# Substitutions in a nanobody directed at a stress-response A/B barrel protein

The target was a stress-response A/B barrel domain-containing protein from Bacillota.

Target sequence: MVKHIVLWKLKKAQSDNAAGIAASLRSRFKALLGIVDGLTAIDVGVNYNGGEYDLCLVADFTDKKAQEAYQTHPEHLKIKELVHQVICGRTSFDYEYTA

Starting nanobody (each chain numbered sequentially): QVQLVESGGGLVQPGGSLRLSCVASGFTFSSNILIIMGWFRQAPGKEREGLSRIYIDPSGYTSYSDSVKGRFTISRDNAKNTVYLQMNSLKPEDTAVYYCARTTEFSFSAEEFDYWGQGTQVTVSS

In silico complex, binder last:
């Protein structure tokens, strides 16, 4: 199993739009379930507790191959274009685990 | 061509209700692109004011300005390519020309909206 965690910082112009952006991205990322092989869970949340980043994506994959295929999947790339429209910072963390 | 046509404006007494419609053509609400529809108004001698927005995607996310929150409700009918503004508890200060607008970007201001309707007059008077 693979956990994929991404934190996003929104552009200053978008800073009061986090709830709307998260709602749209959440629905679009969840639509990848059943389309992207090996994607088992995905969610997008709004940070409520301060700090540098505004949004978080958390995804689960069956293995590293599935996570790698997700990165270049055409349907994921369409969502990535929207993400890049609104963010000015990104960091990620991937780790393996046993279910 | 993208076109937005508002209707449903008119004269109403204080405390009354109106439902505005905005019929869109030249694009489909069920497209895979980002579409956000908004309602704006402009009273004589005042700047254009954003009232409400709706995301035309599965989230259906809505937001409202403080001036109309609790009184106005934005909604959509994807099959009719139409956005609505239900206006309740109308006050004389709601008198304005009401505009429907579209953007294809995540936006919080009027300058990011790329298509506008012609407007429909709402007059709240005794």
């Amino acid at each position: 199993m693979v956990k994929h965690i991404v934190l996003w910082k929104l552009k200053k112009a978008q800073s009061d739009n986090a709830a709307g952006i998260a709602a749209s991205l959440r629905s679009r990322f969840k639509a990848l379930l059943g389309i992207v092989d090996g994607l088992t869970a995905i969610d997008v949340g709004v940070n409520y507790n301060g700090g540098e980043y505004d949004l978080c994506l958390v995804a689960d994959f069956t293995d590293k191959k599935a996570q790698e295929a997700y990165q270049t999947h055409p349907e994921h790339l369409k969502i990535k274009e929207l993400v890049h429209q609104v963010i000015c910072g990104r960091t990620s963390f991937d780790y393996e685990y046993t279910a | 061509q993208v076109q937005l046509v508002e209707s449903g404006g008119g004269l109403v007494q204080p405390g009354g209700s109106l439902r505005l419609s905005c019929v869109a053509s030249g694009f489909t609400f069920s497209s895979n692109i980002l579409i956000i529809m908004g309602w704006f108004r402009q009273a004589p001698g005042k700047e254009r004011e954003g009232l409400s927005r709706i995301y035309i995607d599965p989230s259906g996310y809505t937001s409202y300005s403080d001036s109309v929150k609790g009184r106005f409700t934005i909604s959509r009918d994807n099959a009719k390519n139409t956005v609505y503004l239900q206006m309740n508890s109308l006050k004389p200060e709601d008198t304005a020309v009401y505009y429907c607008a579209r953007t294809t970007e995540f936006s919080f201001s009027a300058e990011e909206f790329d298509y506008w309707g012609q407007g429909t007059q709402v007059t709240v008077s005794s």

All structures and outcomes below come from computed predictions, and no affinity was measured.

Mutant 1. Ser59Gly removed a CDR2 side chain that rested against target Ala23. The substitution was predicted to be deleterious, and the starting design remained the running best. Gly59 formed a backbone hydrogen bond to target Ser27, and binder Ile33 formed one to target Arg28. The lost packing or the added flexibility of glycine may have outweighed both.

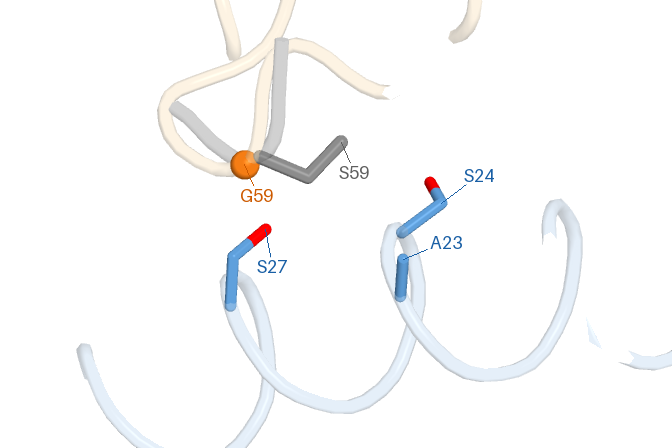
Ser59Gly beside target Ala23, Ser24 and Ser27, with the old side chain in gray, the new in orange and target residues in blue. Only one of the repeated predictions is pictured each time, with dashes for its possible hydrogen bonds; the text counts only contacts that most of the models share.

Mutant 2. Phe106Glu replaced a CDR3 residue whose ring lay against target Ile21, Ser24 and Val86 and whose backbone hydrogen-bonded to target Gln14 and Gln85. The mutant was expected to be a far weaker binder. It could not be placed reliably on the target, probably because a carboxylate is costly to bury among largely nonpolar side chains.

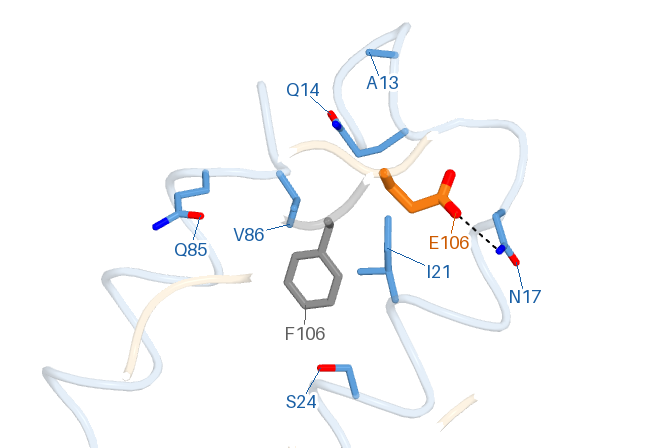
Phe106Glu with target Gln14, Ile21, Ser24, Gln85 and Val86.

Mutant 3. Glu105Pro altered the neighboring CDR3 residue, which leaned on target Gln85. This was predicted to be strongly deleterious. Pro105 met target Val86 instead. Binder Phe106 gained packing with target Gln85 but lost its hold on Gln14 and Ile21, and binder Tyr55 left target Ser24. Proline's constrained backbone may have distorted the loop.

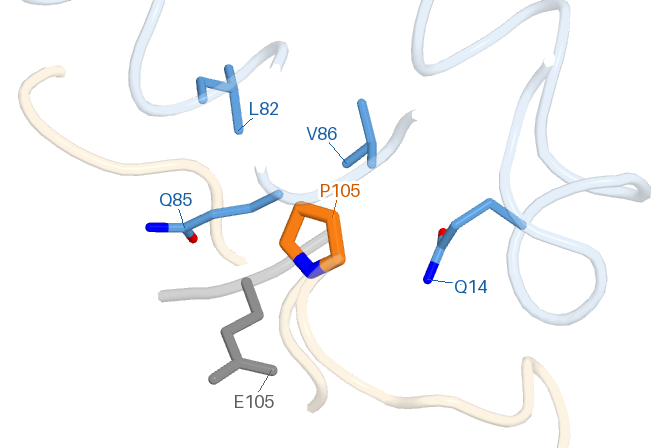
Glu105Pro with target Gln14, Leu82, Gln85 and Val86.

Mutant 4. Glu105Leu replaced the same glutamate beside target Gln85. The mutant was expected to be a stronger binder and became the running best. Leu105 only grazed Gln85, so new contacts did not explain the gain. Removing a charge from the interface without constraining the backbone may have helped.

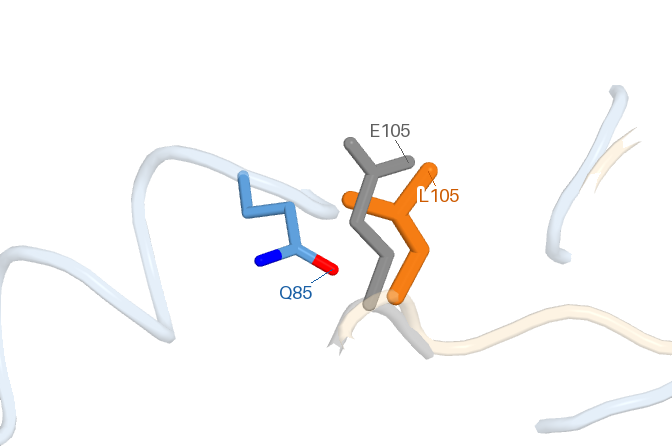
Glu105Leu with target Gln85.

Mutant 5. Ser59Met and Phe106Leu changed the serine against target Ala23 and the ring against target Ile21, Ser24 and Val86. Together they were predicted to be strongly deleterious. No dependable binding geometry emerged. Leucine may have filled the ring's site poorly, although its effect could not be separated from that of methionine.

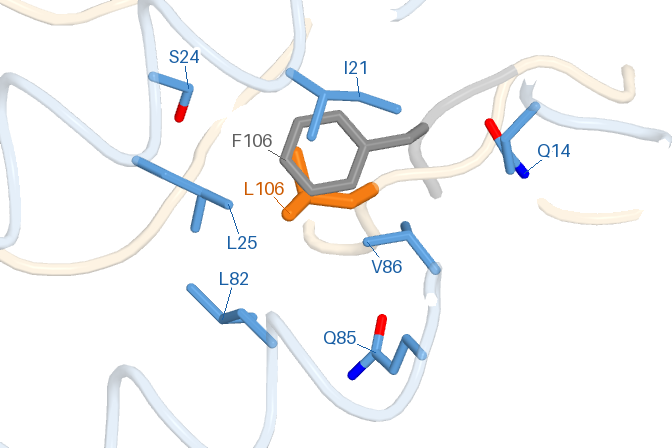
Phe106Leu with target Ile21, Ser24, Leu25, Leu82 and Val86.

Mutant 6. Tyr55Phe was combined with Ser59Gly in CDR2. Tyr55 had hydrogen-bonded to target Asn17 and covered target Gly20 and Ser24, while Ser59 had touched target Ala23. A much weaker binder was expected. Phe55 kept the packing but lost the hydrogen bond, Gly59 brushed target Ser27, and the binder's Phe106 backbone gained a bond to target Asn17. The missing tyrosine hydroxyl plausibly added to the cost already seen for Ser59Gly.

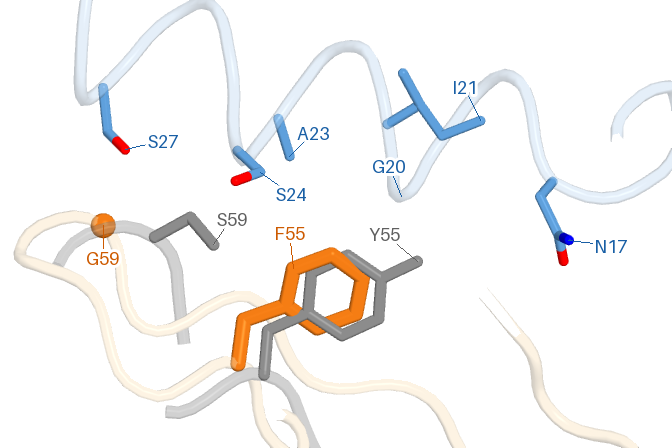
Tyr55Phe and Ser59Gly with target Asn17, Gly20, Ala23, Ser24 and Ser27.

Mutant 7. Tyr55Asn put a short amide in place of the tyrosine spanning target Asn17, Gly20 and Ser24. It was predicted to be highly deleterious, and the nanobody's position became uncertain. Although asparagine can form hydrogen bonds, it probably lacked the reach and broad face needed to cover this part of the target helix.

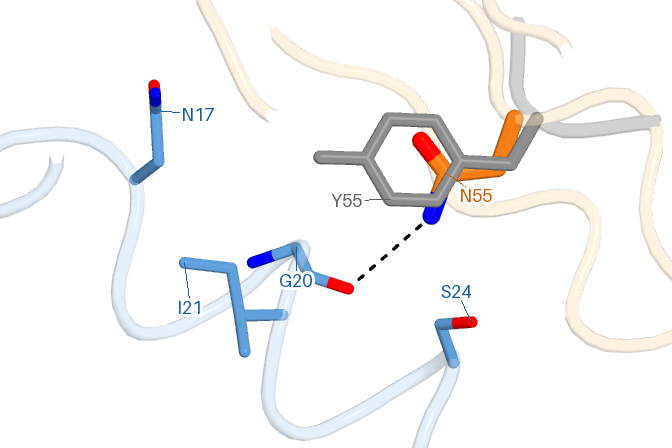
Tyr55Asn with target Asn17, Gly20, Ile21 and Ser24.

Mutant 8. Phe108Tyr added a hydroxyl to a CDR3 ring lying against target Asp16 and Asn17. The substitution was predicted to be neutral and was not kept. Tyr108 retained that packing and hydrogen-bonded to Asn17 and the Asp16 backbone, while binder Leu105 settled against target Gln85. The new bonds may merely have replaced bonds to water.

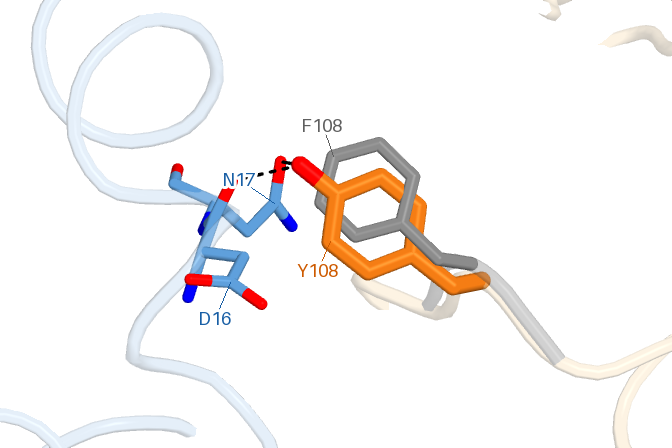
Phe108Tyr with target Asp16 and Asn17.

Mutant 9. Phe106Tyr added a hydroxyl to the ring seated on target Ile21, Ser24 and Val86. Predicted to be beneficial, it joined Glu105Leu in the running best. Tyr106 preserved the packing and both backbone bonds and added a hydrogen bond to target Ser24, and binder Leu105 again rested on target Gln85. The hydroxyl probably helped by finding a polar partner while the ring stayed seated.

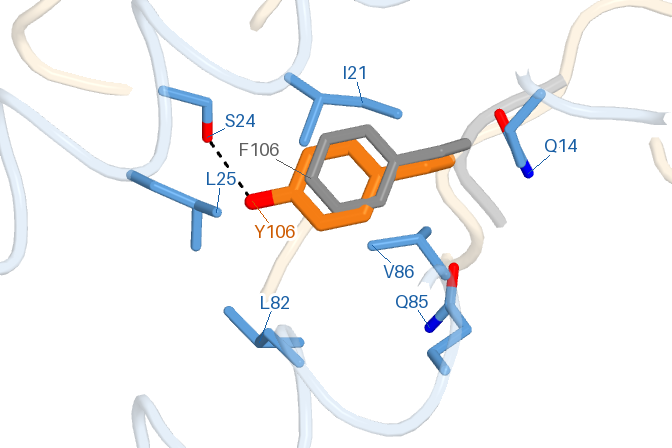
Phe106Tyr with target Gln14, Ile21, Ser24, Gln85 and Val86.

Mutant 10. Tyr55Ile and Tyr61Val replaced two CDR2 tyrosines, the first contacting target Asn17, Gly20 and Ser24 and the second target Ala19, Gly20 and Ala23. The mutant was expected to be a far weaker binder and gave no reliable complex. Glycine and alanine leave a flat helix surface that likely suits rings better than short branched side chains, though neither substitution was tested alone.

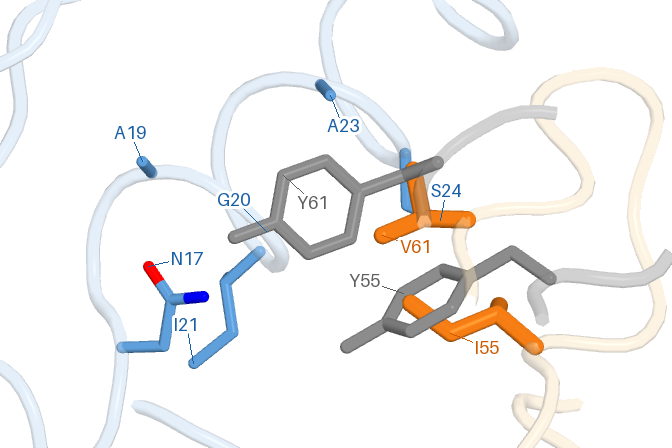
Tyr55Ile and Tyr61Val with target Asn17, Ala19, Gly20, Ala23 and Ser24.

Mutant 11. Ser31Tyr enlarged a CDR1 residue whose backbone hydrogen-bonded to target Arg28. The change was predicted to be neutral, leaving the running best as it was. The backbone bond persisted, although binder Asp57 lost its salt bridge to the same arginine. The new ring probably pointed away from the target.

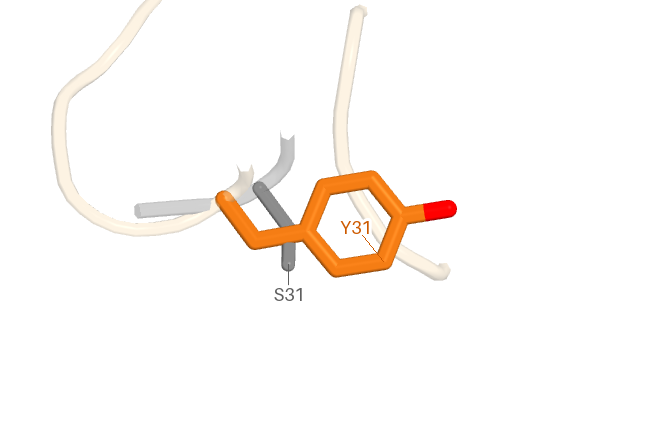
Ser31Tyr, with no target residue near enough to be drawn.

Mutant 12. Leu34Phe and Ser107Gly changed a CDR1 leucine against target Leu82 and a CDR3 serine in marginal contact with target Asn17. The pair was predicted to be strongly deleterious. Phe34 touched target Arg28 as well as Leu82, and Gly107 made no lasting contact. Binder Tyr55, Asp57 and Leu105 lost, respectively, the hydrogen bond to target Asn17, the salt bridge to Arg28 and the packing on Gln85. Crowding by the ring or a looser CDR3 could have been responsible.

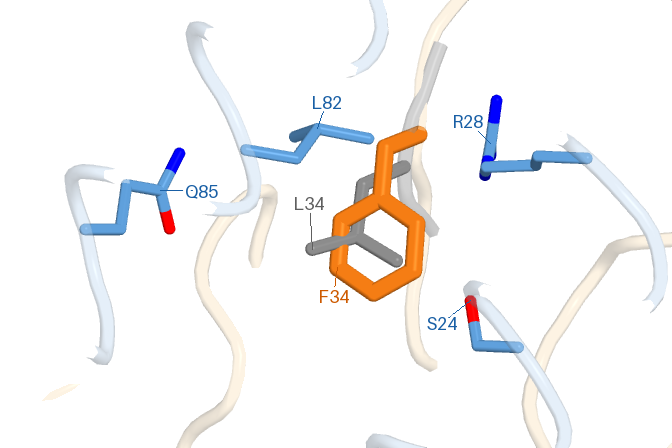
Leu34Phe with target Ser24, Arg28, Leu82 and Gln85.

Mutant 13. Arg53Asp reversed a CDR2 charge that grazed target Asn17, and Ser59Thr added a methyl group beside target Ala23. A much weaker binder was expected. Asp53 had no stable target contact, Thr59 stayed on Ala23, and binder Tyr106 reached target Leu25. Binder Ser31 and Tyr55 lost their hydrogen bonds, and Asp57 its packing on target Ser24. These scattered changes suggested a shifted interface, which either substitution might have caused.

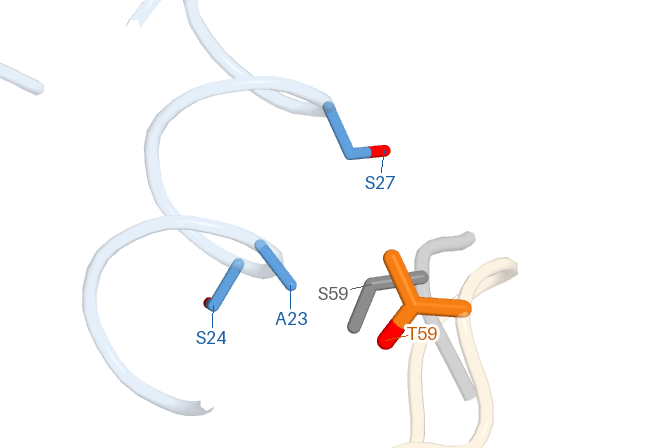
Ser59Thr with target Ala23, Ser24 and Ser27.

Mutant 14. Leu34Met exchanged the leucine on target Leu82 for a longer, unbranched side chain. It was predicted to be highly deleterious. Met34 lay against target Leu25 instead, suggesting that this position depended on shape as well as hydrophobicity.

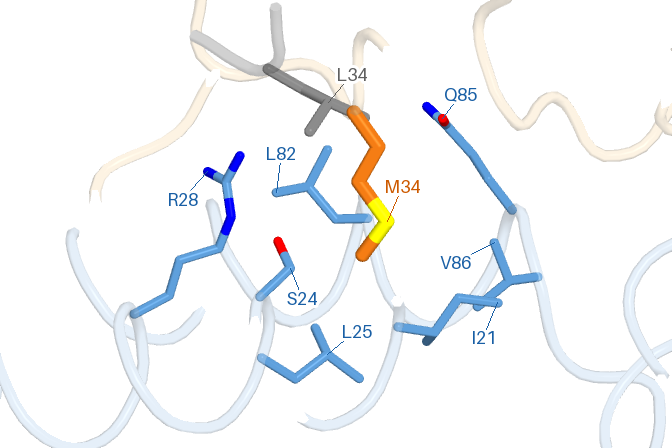
Leu34Met with target Ile21, Leu25, Arg28, Leu82 and Val86.

Mutant 15. Ile35Tyr, at a CDR1 position with no consistent target contact, accompanied Ser59Gly beside target Ala23. This mutant was expected to be a far weaker binder, and its placement was too uncertain to assign contacts. Ser59Gly had been unfavorable alone, and the bulky tyrosine may also have disturbed the nanobody's own packing.

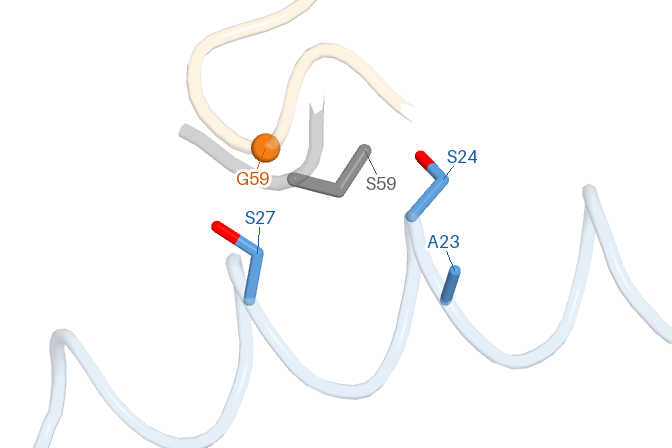
Ser59Gly with target Ala23, Ser24 and Ser27.

Mutant 16. Ser31Asp and Tyr61Thr replaced the serine whose backbone bonded to target Arg28 and the ring over target Ala19, Gly20 and Ala23. The combination was predicted to be strongly deleterious. No credible complex was obtained. Loss of the ring was a plausible cause, as in mutant 10, but an effect of the aspartate could not be excluded.

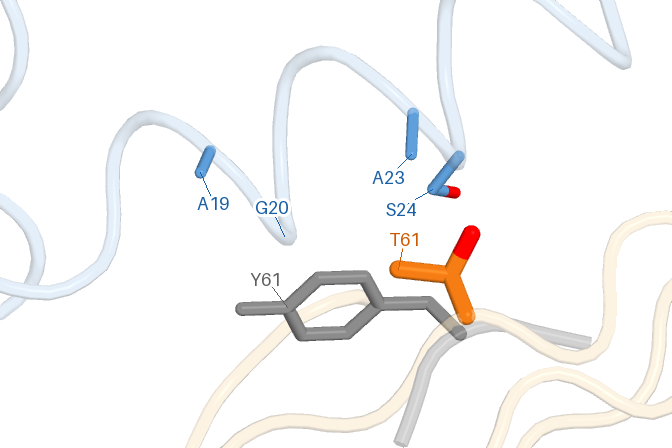
Tyr61Thr with target Ala19, Gly20, Ala23 and Ser24.

Mutant 17. Pro58Gly in CDR2 and Phe108Thr in CDR3 changed residues that, in the running best, only skimmed target Ser27 and Asp16, respectively. The mutant was expected to be a stronger binder, and both substitutions were carried forward. Gly58 still skimmed Ser27, Thr108 rested on target Asn17, and binder Ser59 gained a backbone hydrogen bond to target Ser27. A more pliable CDR2, a better fit of the small polar threonine, or both may have contributed.

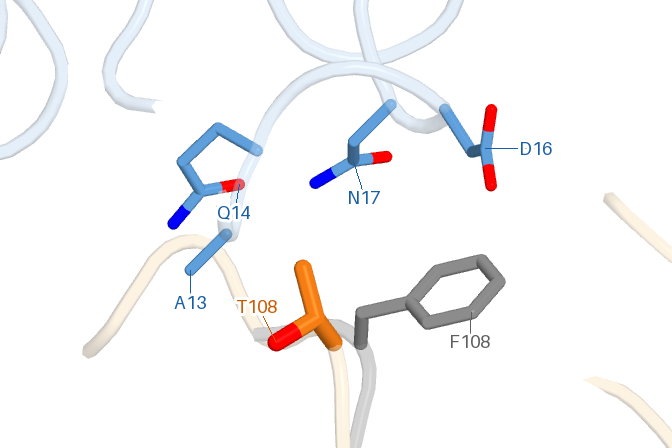
Phe108Thr with target Ala13, Gln14, Asp16 and Asn17.

Mutant 18. Ser31Thr added a branch to the residue whose backbone bonded to target Arg28. It was predicted to be strongly deleterious and was not kept. That bond survived, and binder Arg53, Leu105 and Tyr106 gained contacts with target Asn17, Gln14 and Gln85, respectively. However, binder Tyr55 and Ser59 lost their hydrogen bonds, and Asp57 its packing on target Ser24. Since tyrosine had been tolerated here, branching near the backbone was a likelier cause than size.

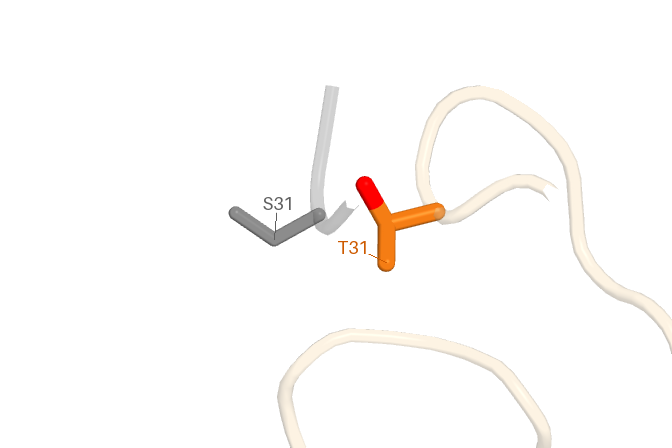
Ser31Thr, with no target residue near enough to be drawn.

The best design overall was mutant 17, which carried Pro58Gly, Glu105Leu, Phe106Tyr and Phe108Thr. Its interface was modelled with confidence, and it was expected to be a far stronger binder than the starting nanobody.

Final sequence: QVQLVESGGGLVQPGGSLRLSCVASGFTFSSNILIIMGWFRQAPGKEREGLSRIYIDGSGYTSYSDSVKGRFTISRDNAKNTVYLQMNSLKPEDTAVYYCARTTLYSTSAEEFDYWGQGTQVTVSS

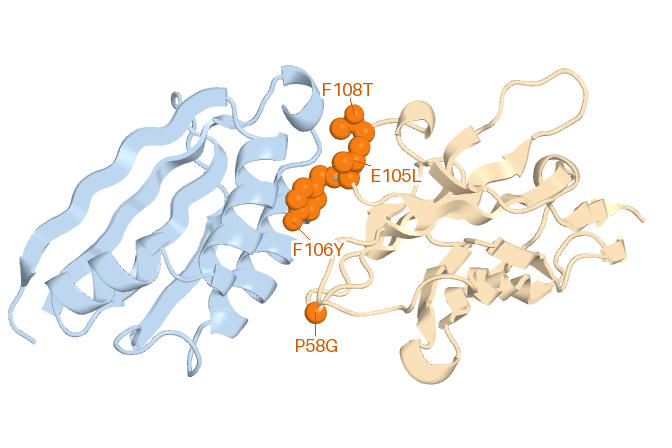
The final complex, with the target in pale blue, the binder in pale orange and side chains that differ from the start as orange spheres.

The predictions favored a binder that laid aromatic rings on the target's helices. Binder Tyr106 covered target Ile21, Ser24 and Val86, hydrogen-bonded to Ser24, and held Gln14 and Gln85 through its backbone. Binder Tyr55 and Tyr61 covered the small residues around target Gly20, with Tyr55 also bonding to target Asn17. Around these rings, the preferred binder residues were leucine at 34 against target Leu82, leucine at 105 beside target Gln85, and serine at 59 next to target Ala23 and Ser27. Glycine at 58 and threonine at 108 were favored as a pair. Target Arg28 was held by the backbones of binder Ser31 and Ile33 and by Asp57, which was never varied.

The predictions disfavored glutamate at binder position 106, proline at 105, methionine at 34, threonine at 31, glycine at 59, and every mutant that lost a ring at 55, 61 or 106. Every mutant that lost the bond from binder Tyr55 to target Asn17 also fared far worse, whereas adding hydrogen bonds elsewhere did not reliably improve predicted binding.